Nanobody swaps at the surface of phosphocarrier protein HPr

The target is the phosphocarrier protein HPr from Eubacteriales: MSQIRIKLNETADVREFVKAAEKCDFDVDICYGSAMVDAKSILGIISLGLAKILTVQCHGENKDFVREISKFAVA

The starting nanobody, numbered sequentially along its chain, is: QVQLQESGGGLVQAGGSLRLSCAASGTTLSRKVVGWYRQAPGKERELVASILSDGSTLYADSVKGRFTISRDNAKNTVYLQMNSLKPEDTAVYYCAVASPSRGGGRDSKEYWGQGTQVTVSS

Modelled complex:
């Protein structure tokens, strides 16, 4: 399981992120504090908050996904 | 069990108005994030409006100024007021509610209604 920290500033970022996550054949979760949602759910991610530092938890490996979301990554 | 029921769809002329309703049972919609999606034939489903837990609203650029999402907590219902309708608004409209999990379990859920057809004729 890999973890990536990201920031999604607007709803367009969320849509792009979700499209990338939907290509994964494994579960992808997004966390903010103790809250967790399905990374494949636009409404779920919005419920965590825009412009927050979120943690992406991948339950598998997909190099294309990691590459696609790298534009949202933070240190 | 959570159920969402959309209503208020139908056929309307361009420039007209419709109000969609999403009534919930098995959960309360107050303080939850609720959204309206639409899906036109041959297109991907898109989020057009959402109302956040604090009551603030978000809209897709294509509907800003024409659509208004609101919530009536007493009726456990969320509405989508659609004004100045265009033929490109023709779609099946779905309401959905997000339920994030807490405490590290993977039990988050997103609940969906069955959809209501909106057809805008030119």
């Amino acid at each position: 399981m890999s973890q990536i920290r990201i920031k999604l500033n607007e709803t367009a970022d969320v849509r792009e992120f979700v499209k990338a996550a939907e290509k994964c054949d494994f579960d992808v979760d997004i966390c903010y504090g103790s809250a967790m949602v399905d990374a494949k759910s636009i409404l779920g991610i919005i419920s965590l908050g825009l412009a927050k530092i979120l943690t992406v938890q991948c339950h598998g490996e997909n190099k294309d996904f990691v590459r696609e979301i790298s534009k949202f990554a933070v240190a | 069990q959570v159920q969402l029921q959309e209503s208020g769809g139908g056929l309307v002329q361009a420039g007209g108005s419709l109000r969609l309703s999403c009534a919930a049972s098995g959960t309360t919609l107050s303080r939850k994030v609720v959204g309206w999606y639409r899906q036109a034939p041959g297109k991907e489903r898109e989020l057009v409006a959402s109302i956040l837990s604090d009551g603030s609203t978000l809209y897709a650029d294509s509907v800003k100024g024409r659509f208004t999402i609101s919530r009536d907590n007493a009726k456990n219902t969320v509405y989508l007021q659609m004004n100045s309708l265009k033929p490109e608004d023709t779609a099946v409209y779905y309401c959905a509610v997000a339920s994030p999990s807490r405490g590290g379990g993977r039990d988050s859920k997103e609940y969906w209604g069955q959809g209501t057809q909106v057809t805008v004729s030119s």

Every structure and outcome here comes from a structure prediction model, and no binding was measured.

Round 1 combines L52W in the binder's CDR2 with A98G and G104F in CDR3. L52 rests on target I46, A98 rests on target L43, and G104 only grazes target M36. The set is computed to be unfavorable, and the starting design remains the current lead. The variant cannot be placed reliably on the target, so there are no contacts to show which swap is responsible.

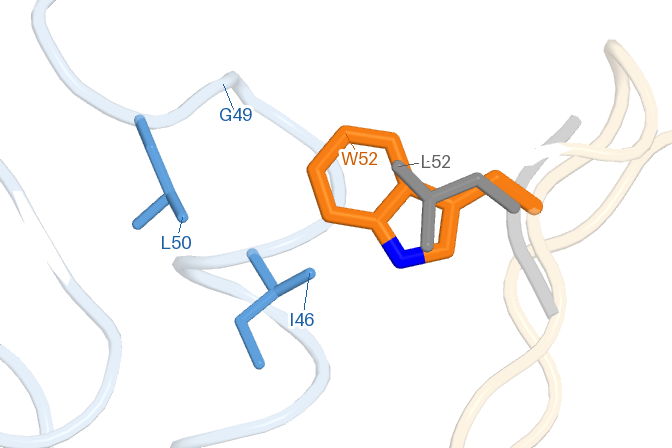
L52W, with the variant laid onto the earlier pose near target I46, G49 and L50, showing the old side chain in gray, the new in orange and the target in blue. Each close-up shows one of several predicted models, with close polar atoms joined by dashes; the text follows the consensus of the predictions, so the two can differ.

Round 2 makes L58W in CDR2, and S101T and R102Y in CDR3. L58 brushes target T11, I46 and L50, S101 hydrogen bonds to the backbone of target M36, and R102 hydrogen bonds to target S34. Predicted affinity is essentially unchanged, and none is kept. W58 lies against target T11 and R15, T101 preserves the backbone bonds, and Y102 trades its hydrogen bond for contact with target A35. Gains and losses may cancel.

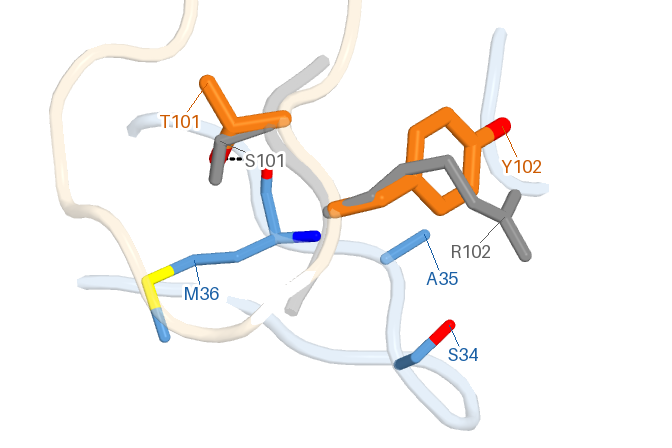
S101T and R102Y beside target S34, A35 and M36.

Round 3 tries V33I in CDR1 with L52E and G104M. V33 sits against target L43 and S47, L52 meets target I46, and G104 skims target M36. The combination is computed to be about neutral and is set aside. I33 additionally reaches target I46, but E52 hardly touches the target and M104 finds no lasting partner. A carboxylate is a poor match for an isoleucine surface, which may offset any added packing.

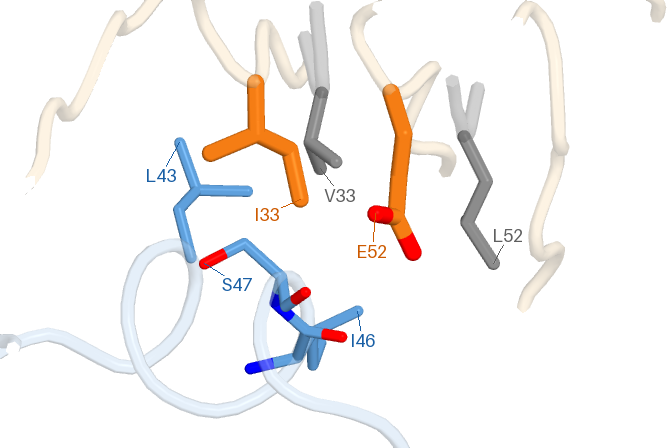
V33I and L52E near target L43, I46 and S47.

Round 4 is the single swap G35Y in CDR1, where the glycine makes only glancing contact with target L43. This is expected to reduce affinity sharply, and the glycine stays. No dependable pose emerges. A likely reading is that the missing side chain leaves room for target L43, room that a tyrosine would occupy.

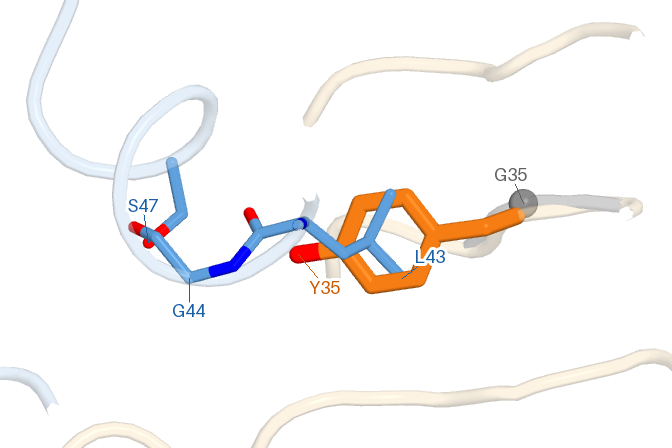
G35Y, with the variant laid onto the earlier pose, near target L43, G44 and S47.

Round 5 tests S101W. The serine holds the backbone of target M36 through both its main chain and its hydroxyl. The swap is computed to be strongly favorable and gives a new current lead. W101 keeps the main-chain hydrogen bond and spreads over target D29, M36 and V37. The broad indole probably buries enough of this strand surface to outweigh the lost hydroxyl bond.

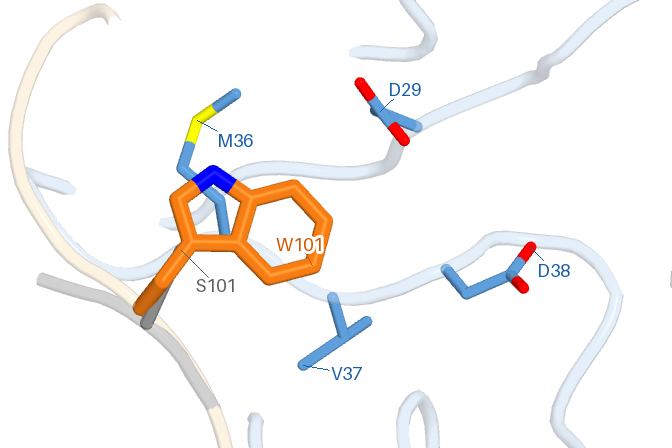
S101W with target D29, M36, V37 and D38.

Round 6 takes R102Y alone. In the current lead, R102 hydrogen bonds to target S34 and touches target A35. The model expects enhanced affinity, so Y102 is carried forward with W101. The ring lies against both target residues, and a flat, fairly rigid group may cover these small side chains better than a flexible arginine. Its companions in round 2, or the absence of W101, could have hidden the benefit there.

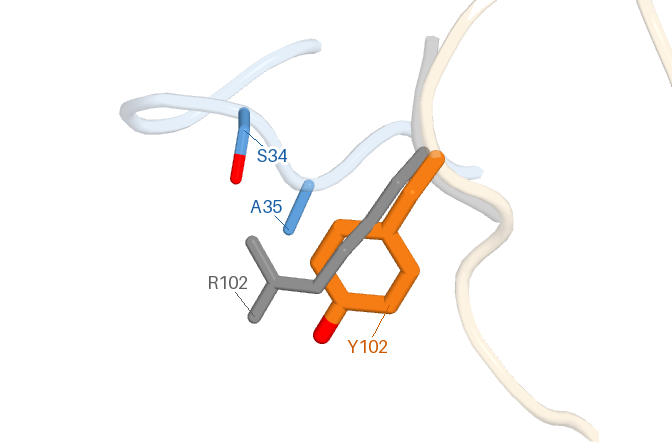
R102Y against target S34 and A35.

Round 7 introduces A98Y, replacing the methyl group that rests on target L43. The result is computed to be strongly unfavorable, and the swap is dropped. Y98 touches more of the target, reaching V37, S41, L43 and G44, so the contacts alone do not explain the loss. With its present neighbors, the ring may be too crowded.

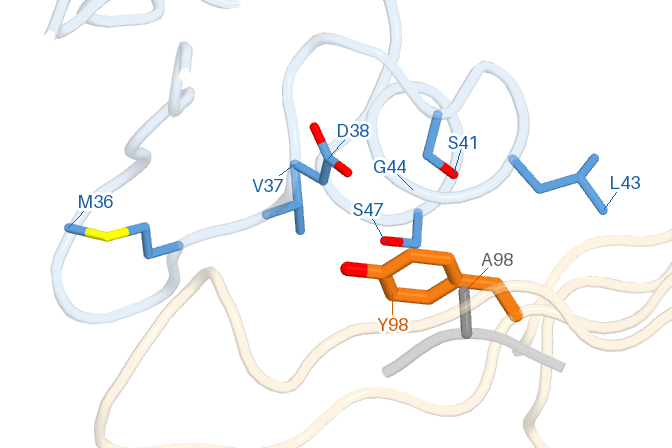
A98Y among target M36, V37, D38, S41, L43, G44 and S47.

Round 8 makes R106P in CDR3. The arginine forms salt bridges with an acidic cluster on the target, D27, D29 and D38. A large drop in affinity is expected, and R106 is retained. P106 has no steady contact, binder W101 leaves target D29, and the salt bridge from binder E44 to target K19 disappears. Losing the positive charge is the likely cost, and proline may also distort the loop.

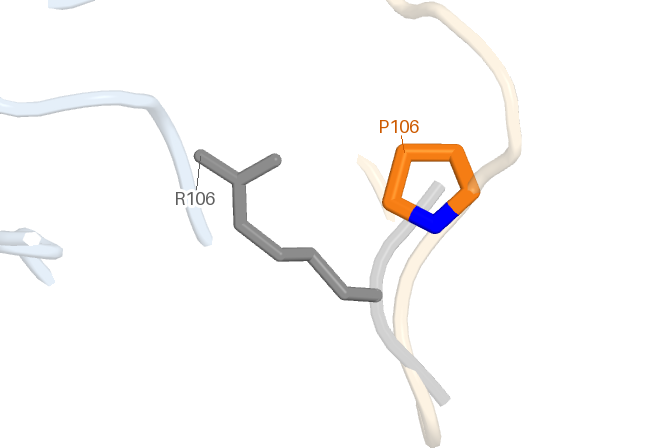
R106P, with the old binder laid onto the new pose and no target residue near enough to draw.

Round 9 turns to E110Y, at a CDR3 glutamate that hydrogen bonds to target S41. This is computed to be highly unfavorable, leaving the current lead in place. Y110 still bonds to target S41 and also presses against it, but binder E44 loses target K19 and binder L47 loses target L43. The ring may nudge the framework away from the target, so preserving the local bond is not enough.

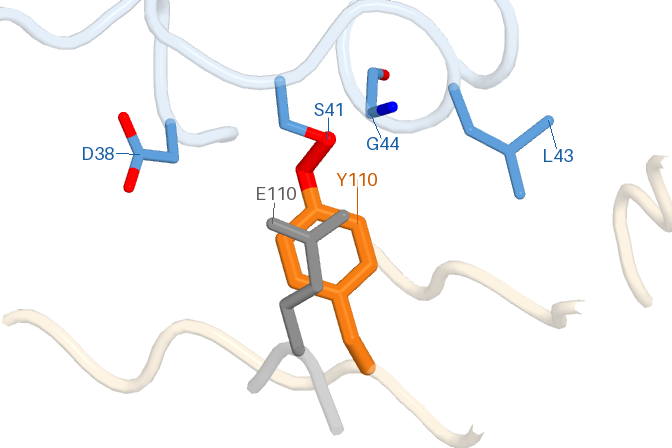
E110Y near target D38, S41, L43 and G44.

Round 10 puts R106Y at the position that pairs with target D27, D29 and D38. Affinity is expected to fall steeply, and the swap is discarded. Y106 merely brushes target D29. Tyrosine lacks proline's backbone constraint yet fares similarly, which points to the charge and reach of arginine as what this patch needs.

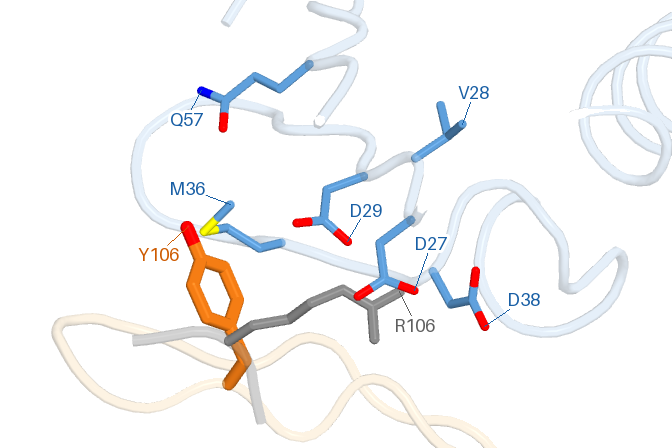
R106Y near target D27, V28, D29, M36, D38 and Q57.

Round 11 applies the reversion W101S. The tryptophan now covers target D29, M36, V37 and D38 and shares a main-chain hydrogen bond with M36. Going back is computed to be very unfavorable, so W101 stays. Serine retains the main-chain bond but none of the packing, and binder R106 loses its salt bridge to target D38. The indole may therefore both cover the strand and help position the arginine.

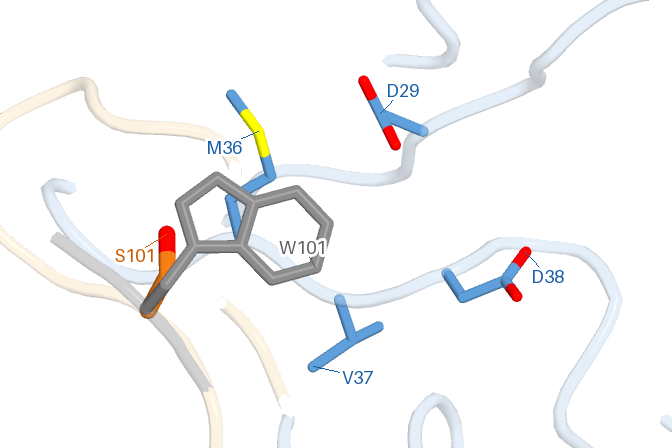
W101S with target D29, M36, V37 and D38.

Round 12 tries G35V, at the glycine that lightly touches target L43. The swap is expected to reduce affinity greatly and is not adopted. V35 does meet target L43, but binder V33 and Y37 both lose it, and the bridge from binder E44 to target K19 breaks. As with tyrosine, a side chain here seems to take up space that the target's leucine needs.

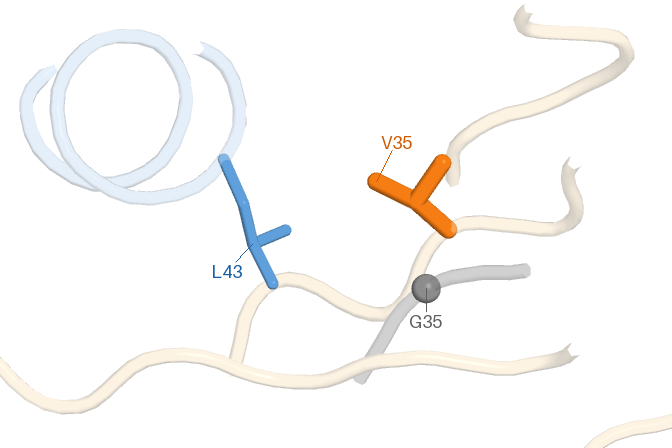
G35V beside target L43.

Round 13 combines V33A, L52Y and A98Y. V33 contacts target L43 and S47, L52 contacts target I46, and A98 contacts target L43. Together they are computed to be favorable, and all three enter the current lead. A33 keeps only target S47. Y52 hydrogen bonds to the backbone of target I46 and lies on S47 and G49, while Y98 covers target V37, L43 and G44 and bonds to the backbone of D38. Binder A96 and E110 also gain contact with target L43. Since A98Y alone was costly, trimming V33 may make room for the ring, although this round cannot separate the swaps.

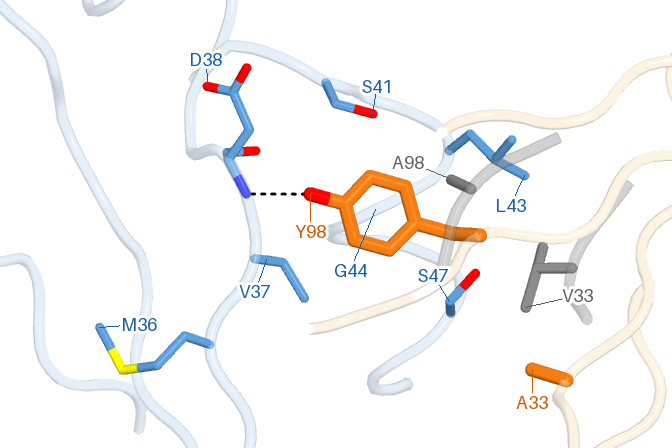
A98Y and V33A among target M36, V37, D38, S41, L43, G44 and S47.

Round 14 makes three CDR3 swaps, A96T, Y98K and Y102G. A96 touches target L43, Y98 spans target V37, D38, L43 and G44, and Y102 covers target S34 and A35. The set is expected to reduce affinity severely, and none is kept. The model finds no trustworthy pose. Removing two rings and putting a charge beside target L43 are plausible causes, but the blame cannot be divided.

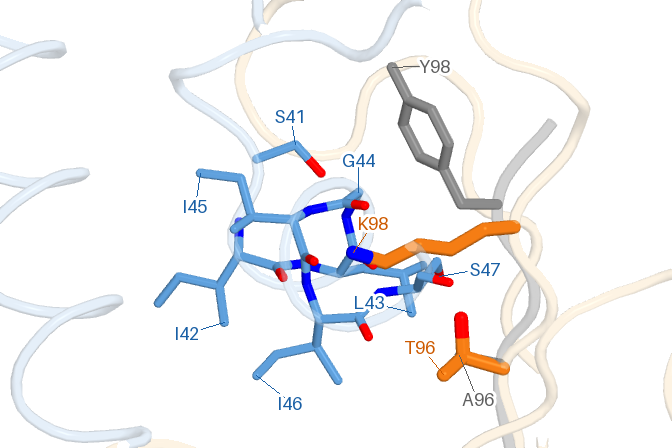
Y98K and A96T, with the variant laid onto the earlier pose, near the target stretch from S41 to S47.

Round 15 tests Y52R. The tyrosine bonds to the backbone of target I46 and rests on target S47 and G49. The computed effect is about neutral, and the current lead keeps Y52. R52 leans on target I46 despite coming near the like charge of the target's own K52, and contacts around target L43 rearrange. The tyrosine's hydrogen bond thus seems dispensable, perhaps because arginine's long chain supplies other packing.

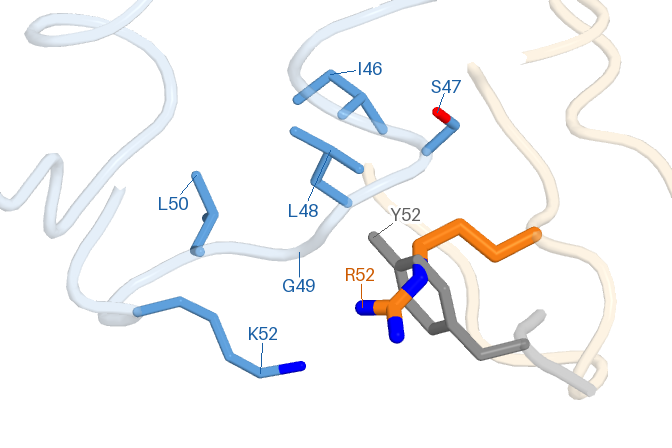
Y52R near target I46, S47, L48, G49, L50 and K52.

Round 16 makes Y98N, replacing the ring that covers target V37, L43 and G44 and bonds to the backbone of D38. This is computed to be unfavorable, so Y98 remains. N98 still touches target L43 and G44 but reaches neither V37 nor D38. The tyrosine's length appears useful alongside A33 and Y52, even though it was costly alongside V33 and L52.

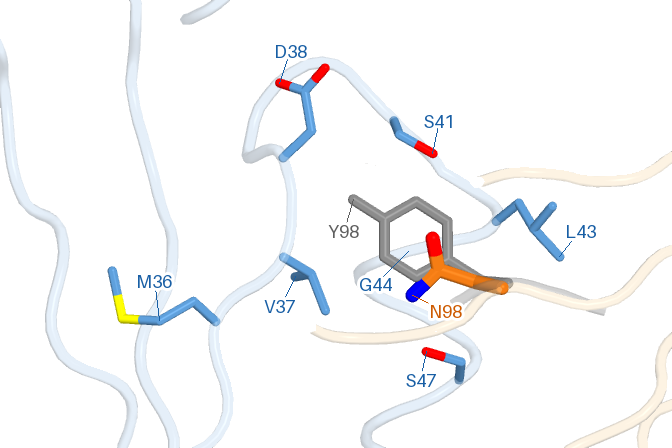
Y98N among target M36, V37, D38, S41, L43, G44 and S47.

Round 17 tries W101R, where the indole lies across target D29, M36, V37 and D38. The prediction is for much reduced affinity, and the tryptophan is kept. R101 forms a salt bridge with target D29 and holds on to M36, but gives up V37 and D38, while binder Y52 loses its bond to the backbone of target I46. Despite the acidic neighbors, broad aromatic coverage seems to matter more here than another positive charge.

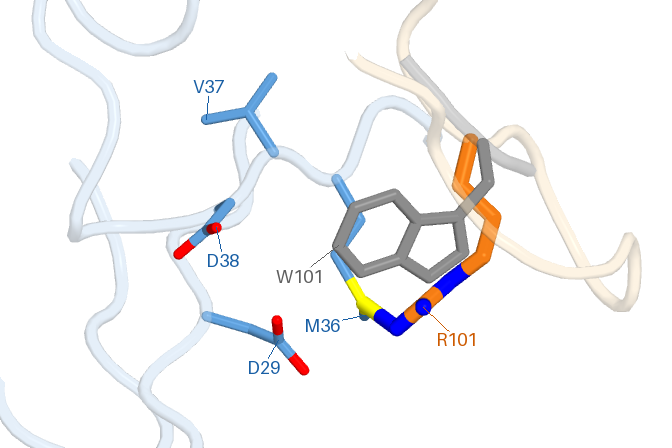
W101R with target D29, M36, V37 and D38.

Round 18 groups Y52K, Y102K and R106M. Y52 engages target I46, S47 and G49, Y102 covers target S34 and A35, and R106 pairs with the target's acidic cluster. The group is computed to be strongly unfavorable and is left behind. The binder shifts on the target, with its K52 resting on target I46 and S47 while K102 and M106 make no stable contact. Earlier single swaps make the loss of R106 a likely contributor, though the others may add to it.

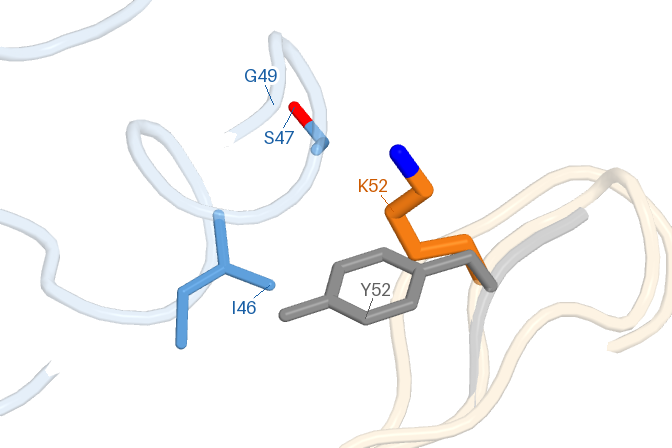
Y52K, with the old binder laid onto the new pose, near target I46, S47 and G49.

Round 19 combines Y98K, Y102W and Y111F in CDR3. Y98 spans target V37, D38, L43 and G44, Y102 rests on target S34 and A35, and Y111 just grazes target L43. Affinity is expected to drop substantially, and the current lead stands. No reliable pose is found. Y98K also appeared in round 14, which makes a lysine beside target L43 suspect, but it is never tested alone.

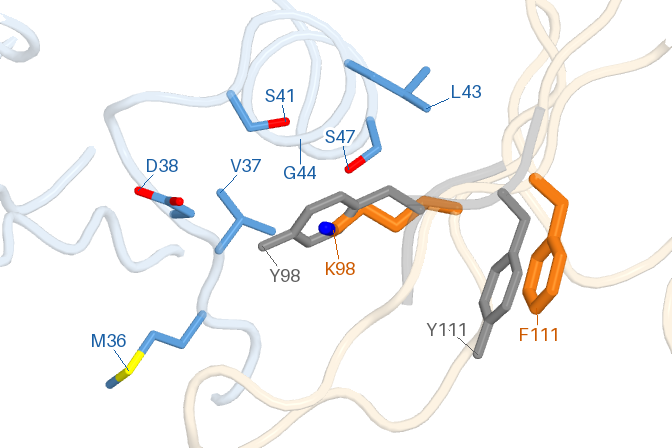
Y98K and Y111F near target M36, V37, D38, S41, L43, G44 and S47.

The best design overall comes from round 13 and carries V33A, L52Y, A98Y, S101W and R102Y. It has a confidently predicted interface and is computed to be far more favorable than the start. Its sequence is: QVQLQESGGGLVQAGGSLRLSCAASGTTLSRKAVGWYRQAPGKERELVASIYSDGSTLYADSVKGRFTISRDNAKNTVYLQMNSLKPEDTAVYYCAVYSPWYGGGRDSKEYWGQGTQVTVSS

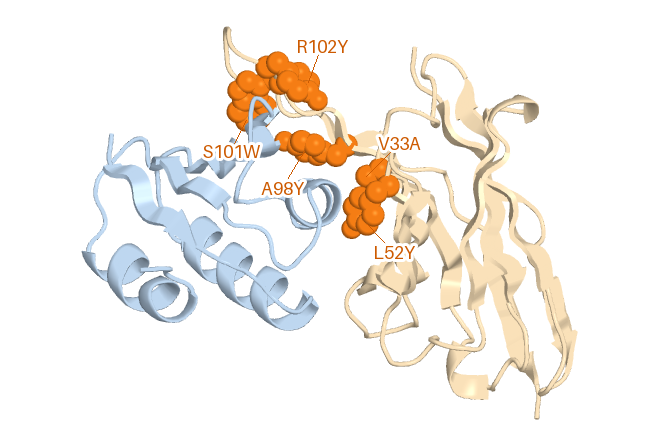
The whole final complex, with the target in pale blue, the binder in pale orange and the side chains that differ from the start as orange spheres.

On the target's stretch from S34 to D38, the predictions favor aromatic cover from CDR3: tryptophan at binder position 101, keeping its main-chain bond to target M36, and tyrosine at 102. At the acidic cluster of target D27, D29 and D38, they favor arginine at binder position 106. Uncharged replacements there are computed to be costly, as is arginine in place of W101.

Around target L43, the predictions favor a close fit with room left for the leucine. Binder Y37, A96, Y98, E110 and W112 surround it, and position 35 does best as glycine. Tyrosine at 98 is favored in the company of A33 and Y52, so these are best carried together, although arginine also serves at 52. Binder E110 bonding to target S41 and binder E44 pairing with target K19 are worth preserving. The predictions argue against bulk at binder positions 35 and 110 and, less certainly, lysine at 98. They also warn against judging a swap by its new contacts alone, since several that add packing are computed to be unfavorable.